Student: The target is an archaeal thioredoxin family protein: MLAMFETSEKKELMGKIAKEKSLVLFYASWCPDCARFMPTFNSLASKTKVTLLKAVIDEDENPIWDDFKIGRVPTVVLFENGKEKGRVEEKGGSIDAAKLKRLL

The starting binder is a nanobody, numbered sequentially along its chain: QVQLVESGGGLVRPGGSLRLSCAASGSISSFIAMGWYRQAPGKQRELVARIISDGSTKYADSVKGRFTISRDNAKNAVYLQMNSLKPEDTAVYYCNARLSSYPGDQYWGQGTQVTVSS

Predicted starting complex, target first:
Amino acid sequence: MLAMFETSEKKELMGKIAKEKSLVLFYASWCPDCARFMPTFNSLASKTKVTLLKAVIDEDENPIWDDFKIGRVPTVVLFENGKEKGRVEEKGGSIDAAKLKRLL
Amino acid sequence: QVQLVESGGGLVRPGGSLRLSCAASGSISSFIAMGWYRQAPGKQRELVARIISDGSTKYADSVKGRFTISRDNAKNAVYLQMNSLKPEDTAVYYCNARLSSYPGDQYWGQGTQVTVSS
């Protein structure tokens, strides 16, 4: 099983989401809610054909925060043809699994 | 307003040890993450070690096995034990704390100098 693609670089992320329909987890390694959610996100690899990507945005100065309008972590966004089709943001410390399923 | 104060820096020979301390004005139990960063002259600030509220830790590859981060809620402090110090560890070391999952909701200390030289 191939390792899931992960990047902190805006250019790499934009290149991936332009090529194929992608579900992107935006997260930070300092984020406890992200750590708690990570197993759920990883498990989607066996449940969807949509490409799963991770954007690790530890640094506040990382342009991904502003350019993708990420206001808090974790945030999951679906992209198709380089365009955002929907997102699920953390609420109350967790990502709503039903909302995540409907996104796909 | 959170204030972070570092201490424990100094001059040490290669192979030596130092223990950095970071004292916080607010309760550290309310922070989701605390950590140590360092900045050498002419270089960008880099993460050294981080501990998050669940107790898990992360280290830069260059310090794994040599440095240990810990927290002590009773003393309201976070520590960095630095062993087997090398000249490349020379830097100003900064304490950092995060209060929430929002960007920008973080605080920095003023830094403490660590110099490793023969």

How does it sit?

Tutor: Every structure and binding outcome here comes from computation rather than experiment. The binder's Ile32, Ala33, Arg50, Ile52 and Arg98 surround the target's Trp30. Its Arg50 and Lys58 form salt bridges with target Asp58, and Arg98 with target Asp60. Its CDR3 loop also reaches target Trp65, Arg72 and Val73.

Student: Binder Gly104, in CDR3, hydrogen-bonds through its backbone to target Asp60. Is predicted binding better or worse with phenylalanine there?

Tutor: Worse, apparently. No reliable bound arrangement emerges; a wholly nonpolar ring may suit this acidic loop poorly.

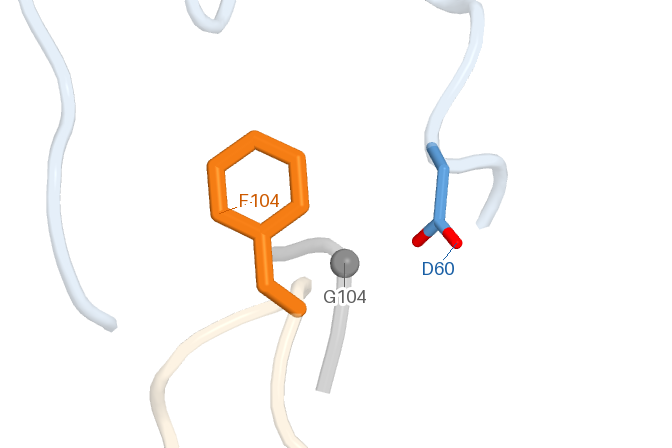
Phenylalanine in place of Gly104 near Asp60, with the old side chain gray, the new orange and target residues blue. In every panel, a dashed line is a polar contact in that particular model; the text follows the consensus of the predictions, so the two can differ.

Student: Binder Ser100 only grazes target Trp30. Is the threonine mutant a poorer binder?

Tutor: Yes, it is predicted to be, and its placement becomes uncertain. Branching might disturb CDR3's shape.

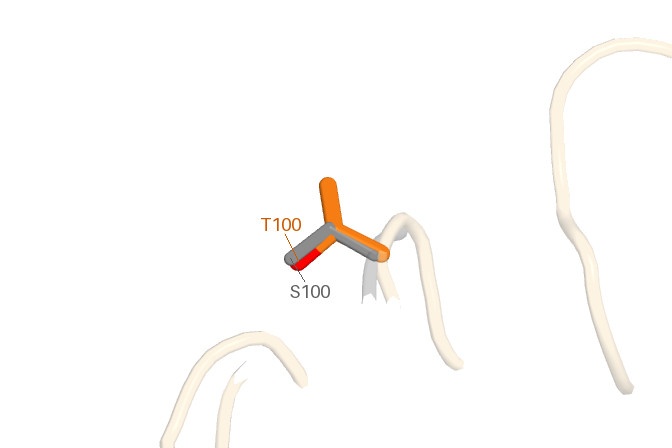
Threonine in place of Ser100, with no target residue close enough to draw.

Student: Binder Lys58, in CDR2, bonds to target Ser29 and Asp58. Could serine there weaken the interaction?

Tutor: Unlikely; predicted binding stays similar. Serine makes no lasting contact, so the lysine's bonds seem dispensable.

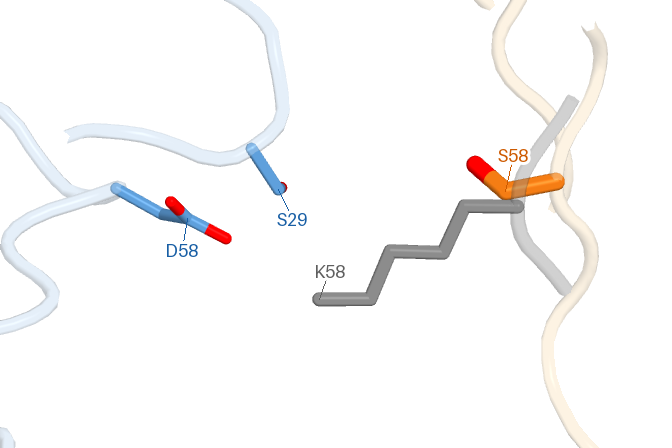
Serine in place of Lys58, near target Ser29 and Asp58.

Student: Binder Ile32, in CDR1, rests against target Trp30 and Pro32. Better or worse with tyrosine?

Tutor: Neither, it should be similar. Tyrosine meets target Cys31 and Pro32 and hydrogen-bonds to Asp33, but leaves Trp30. Binder Ser101 gains a bond to target Glu90 while other CDR3 contacts lapse, so gains and losses may cancel.

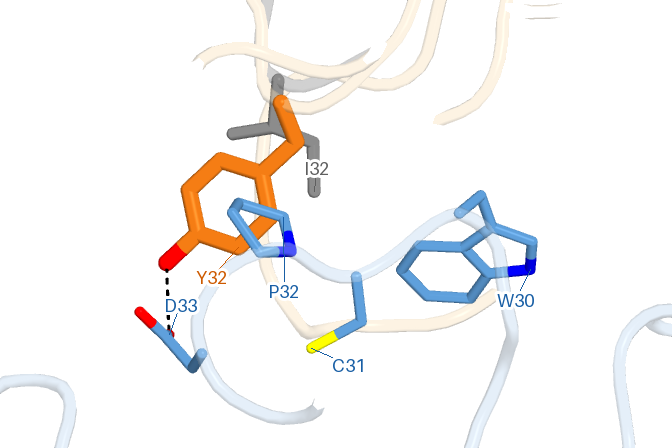
Tyrosine in place of Ile32, near target Trp30, Cys31, Pro32 and Asp33.

Student: Binder Ile52 also lies against target Trp30 and Pro32. Does proline make a poorer binder?

Tutor: Yes, by prediction. The complex is unresolved; proline may distort CDR2 and cover less of the tryptophan.

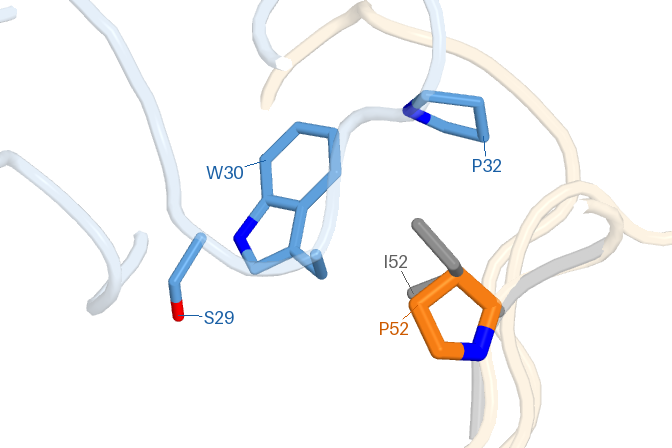
Proline in place of Ile52, near target Trp30 and Pro32.

Student: Binder Arg50, in CDR2, touches target Trp30 and bonds to Ser29 and Asp58. Could glycine weaken the interaction?

Tutor: Yes, the predicted loss is large, with no dependable docking. Removing the side chain probably leaves a hollow beside Trp30.

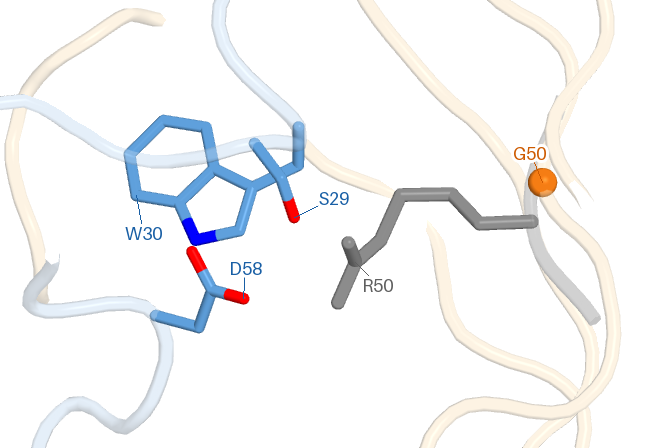
Glycine in place of Arg50, near target Ser29, Trp30 and Asp58.

Student: Back to binder Gly104 and its backbone bond to target Asp60. Better or worse with histidine?

Tutor: Better, the model says, so this becomes the current lead. Histidine keeps the bond and leans against Asp60, while binder Ser101 gains a hydrogen bond to target Arg72. A polar ring probably suits the acid better than phenylalanine's.

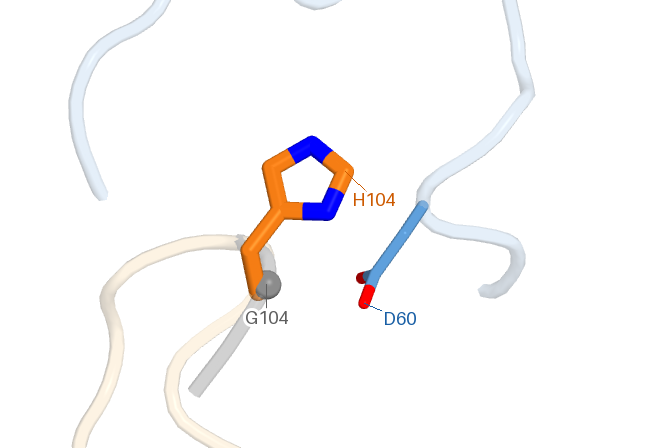
Histidine in place of Gly104, near target Asp60.

Student: Binder Arg98, in CDR3, lies against target Trp30 and forms a salt bridge with Asp60. Is the lysine mutant poorer than the current lead?

Tutor: Yes, far poorer in prediction, with no settled position. Charge alone seems insufficient: arginine's flat guanidinium group can both stack and donate hydrogen bonds.

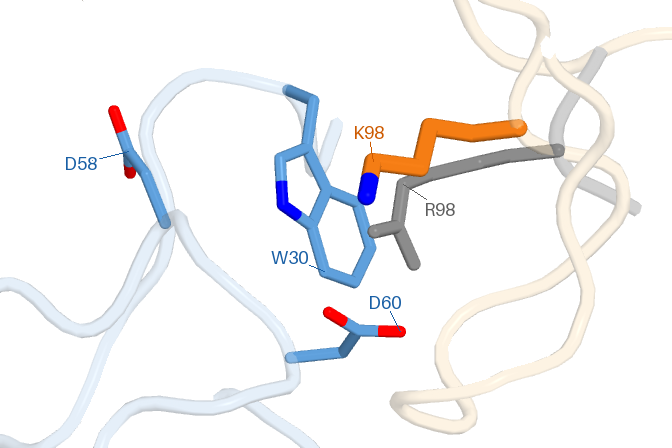
Lysine in place of Arg98, near target Trp30 and Asp60.

Student: In the current lead, binder Arg50 touches target Ser29 and Trp30, without its salt bridge. Could glycine weaken this version?

Tutor: Yes, it likely weakens the modelled binding. Docking is again uncertain, consistent with Trp30 needing cover here.

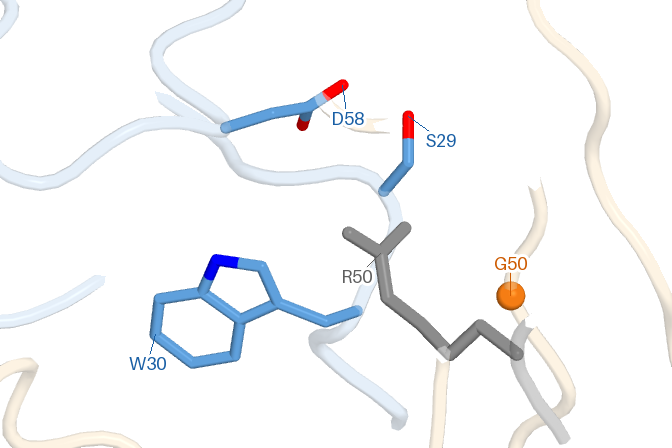
Glycine in place of Arg50, near target Ser29 and Trp30.

Student: Better or worse with serine in place of binder Arg98, which spans target Trp30 and Asp60?

Tutor: Much worse, as computed. No trustworthy complex appears, and serine is probably too short to serve either partner.

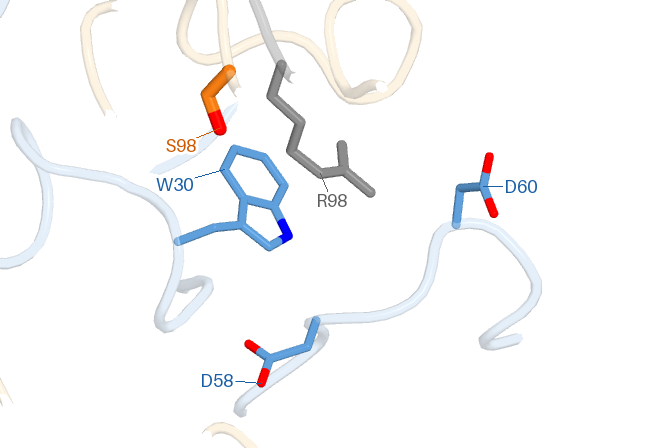
Serine in place of Arg98, near target Trp30 and Asp60.

Student: Binder Ser101 hydrogen-bonds to target Arg72 and sits against Val73, bonding backbone to backbone. Is the isoleucine mutant poorer?

Tutor: Yes, a poorer predicted binder. The backbone bond survives and isoleucine touches Arg72, but neither it nor binder Tyr102 hydrogen-bonds to that arginine. A branched, nonpolar side chain may fit this polar edge badly.

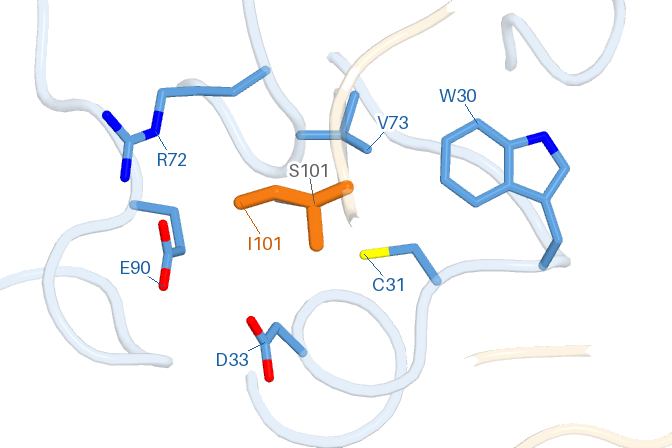
Isoleucine in place of Ser101, near target Arg72 and Val73.

Student: Could aspartate in place of binder Ser100, which just brushes target Trp30, weaken the interaction?

Tutor: Yes, severely, the prediction suggests, leaving placement unclear. Contacts don't explain it, though threonine's result also hints that the loop's shape depends on serine.

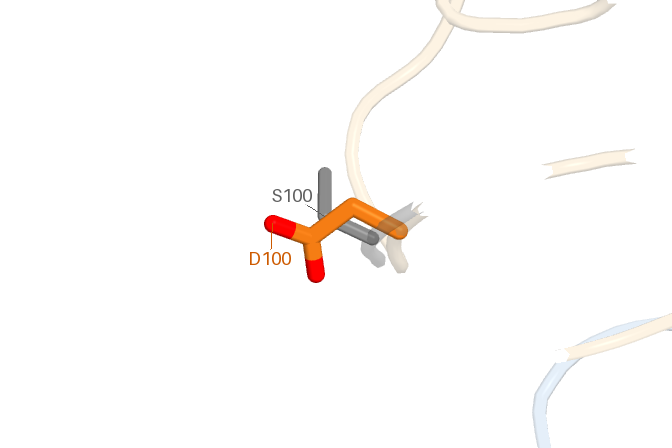
Aspartate in place of Ser100, with no target residue close enough to draw.

Student: Better or worse with isoleucine in place of binder Arg50, beside target Ser29 and Trp30?

Tutor: Predicted better, and it joins His104 in the current lead. Isoleucine keeps the Trp30 contact. In the binder's framework, Tyr37 now hydrogen-bonds to target Asp58's backbone and touches Glu59, while Leu47 meets Asp58. Some CDR3 contacts lapse, including His104's backbone bond. Compact hydrophobic bulk may cover Trp30, as glycine cannot, while letting the framework approach.

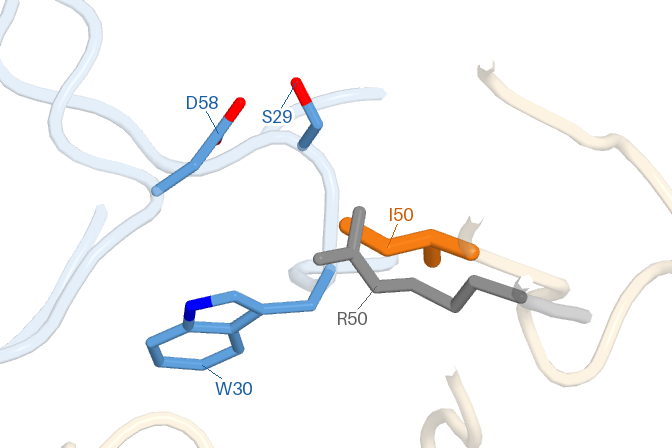
Isoleucine in place of Arg50, near target Ser29, Trp30 and Asp58.

Student: Does tyrosine in place of binder Arg98, the partner of target Trp30 and Asp60, make a poorer binder?

Tutor: Yes, a much poorer one is expected, with no convincing fit. A ring might stack but cannot supply the salt bridge.

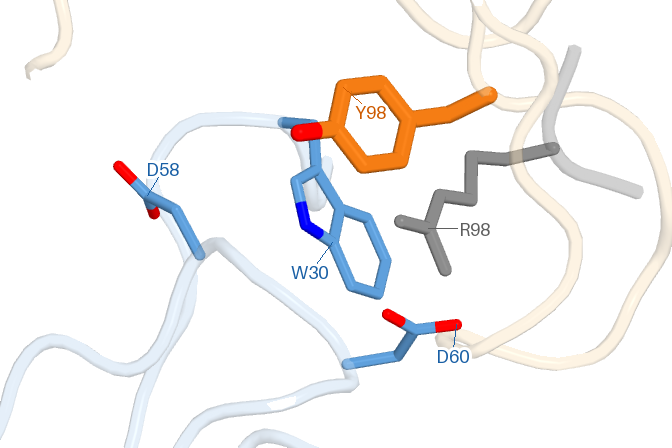
Tyrosine in place of Arg98, near target Trp30 and Asp60.

Student: Binder Pro103, in CDR3, nestles against target Trp30 and Trp65. Could arginine weaken the interaction?

Tutor: Unlikely; it should strengthen predicted binding greatly, and is carried into the current lead. Arginine keeps the Trp65 contact, forms a salt bridge with target Asp66 and hydrogen-bonds to Asp60's backbone. Its own backbone, with an NH that proline lacks, bonds to target Gly71's. Binder Arg45 also reaches target Glu61. Length and positive charge seem well matched to this aromatic, acidic patch.

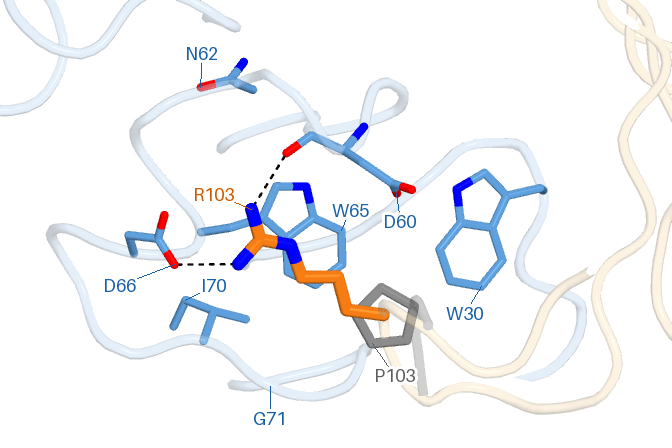
Arginine in place of Pro103, near target Asp60, Trp65, Asp66 and Gly71.

Student: Binder Arg98 still contacts target Trp30 and Asp60. Better or worse with isoleucine?

Tutor: Far worse in the model. Isoleucine touches Trp30 but loses the salt bridge, and framework contacts rearrange, with those to target Asp58 lost. Hydrophobic contact alone appears inadequate.

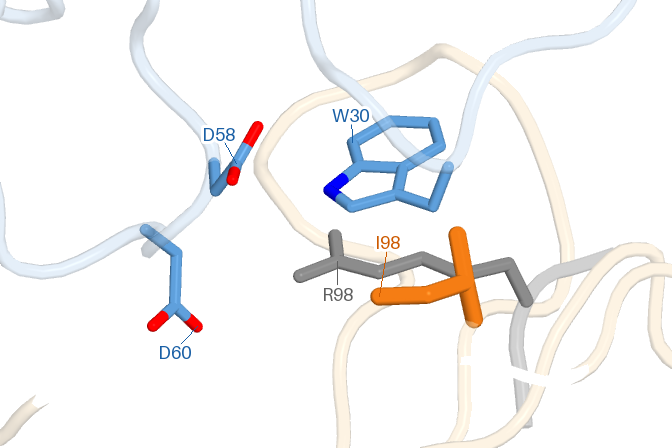
Isoleucine in place of Arg98, near target Trp30 and Asp60.

Student: Binder Tyr102 lies along target Arg72 and hydrogen-bonds to it. Is the glutamate mutant poorer?

Tutor: No, it is predicted to be equivalent. Glutamate only skims target Gly71 and Arg72, and binder Arg45 leaves target Glu61. The tyrosine's contacts seem to add little.

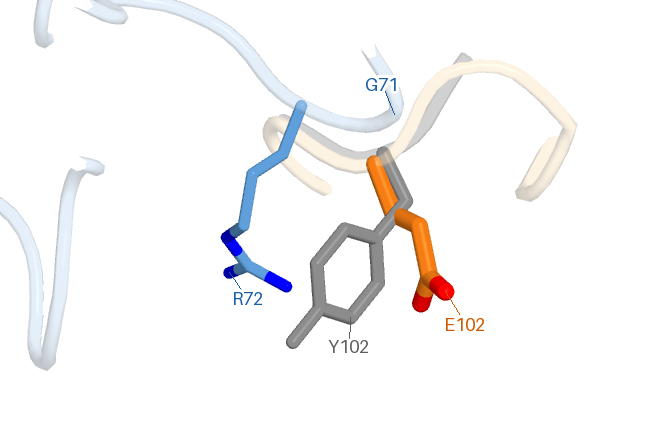
Glutamate in place of Tyr102, near target Gly71 and Arg72.

Student: Binder Ser101 now bonds to target Glu90 and Val73's backbone. Could tyrosine weaken the interaction?

Tutor: Unlikely; computed binding stays similar. The backbone bond persists, and the ring reaches target Cys31, Pro32 and Asp33, hydrogen-bonding to the last. That may offset the lost bonds to Glu90 and from binder Tyr102 to target Arg72.

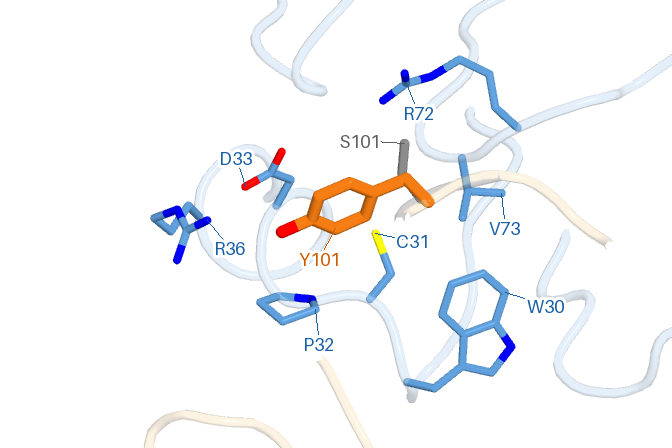
Tyrosine in place of Ser101, near target Cys31, Pro32, Asp33 and Val73.

Student: Better or worse with valine in place of binder Arg98, against target Trp30 and Asp60?

Tutor: Much worse, by prediction. Valine retains the Trp30 contact, but the salt bridge disappears and framework contacts shift. Arginine's combination of shape and charge again seems necessary.

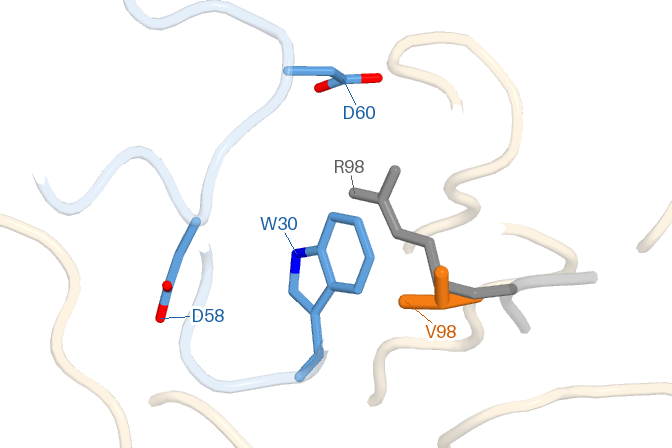
Valine in place of Arg98, near target Trp30 and Asp60.

Student: Which design is best overall?

Tutor: The one with Ile50, Arg103 and His104, confidently modelled and predicted to bind far better than the start: QVQLVESGGGLVRPGGSLRLSCAASGSISSFIAMGWYRQAPGKQRELVAIIISDGSTKYADSVKGRFTISRDNAKNAVYLQMNSLKPEDTAVYYCNARLSSYRHDQYWGQGTQVTVSS

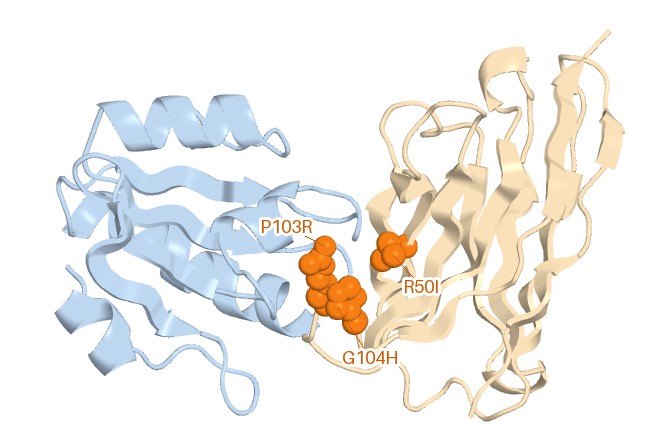
The final complex, target pale blue and binder pale orange, with changed side chains as orange spheres.

Student: What does this target want from a binder?

Tutor: The predictions favor hydrophobic cover for target Trp30, including isoleucines at binder positions 50 and 52, and arginines at 98 and 103, each pairing a target tryptophan with an aspartate. They favor backbone bonds to target Gly71 and Val73, and framework contact along target Asp58 to Glu61. Histidine at binder 104 helps when introduced, though it ends without a steady contact. Binder positions 32, 58 and 102 tolerate the changes tried, and 101 accepts tyrosine. The predictions argue against replacing binder Arg98 or Ser100, and against glycine at 50, proline at 52, isoleucine at 101 and phenylalanine at 104.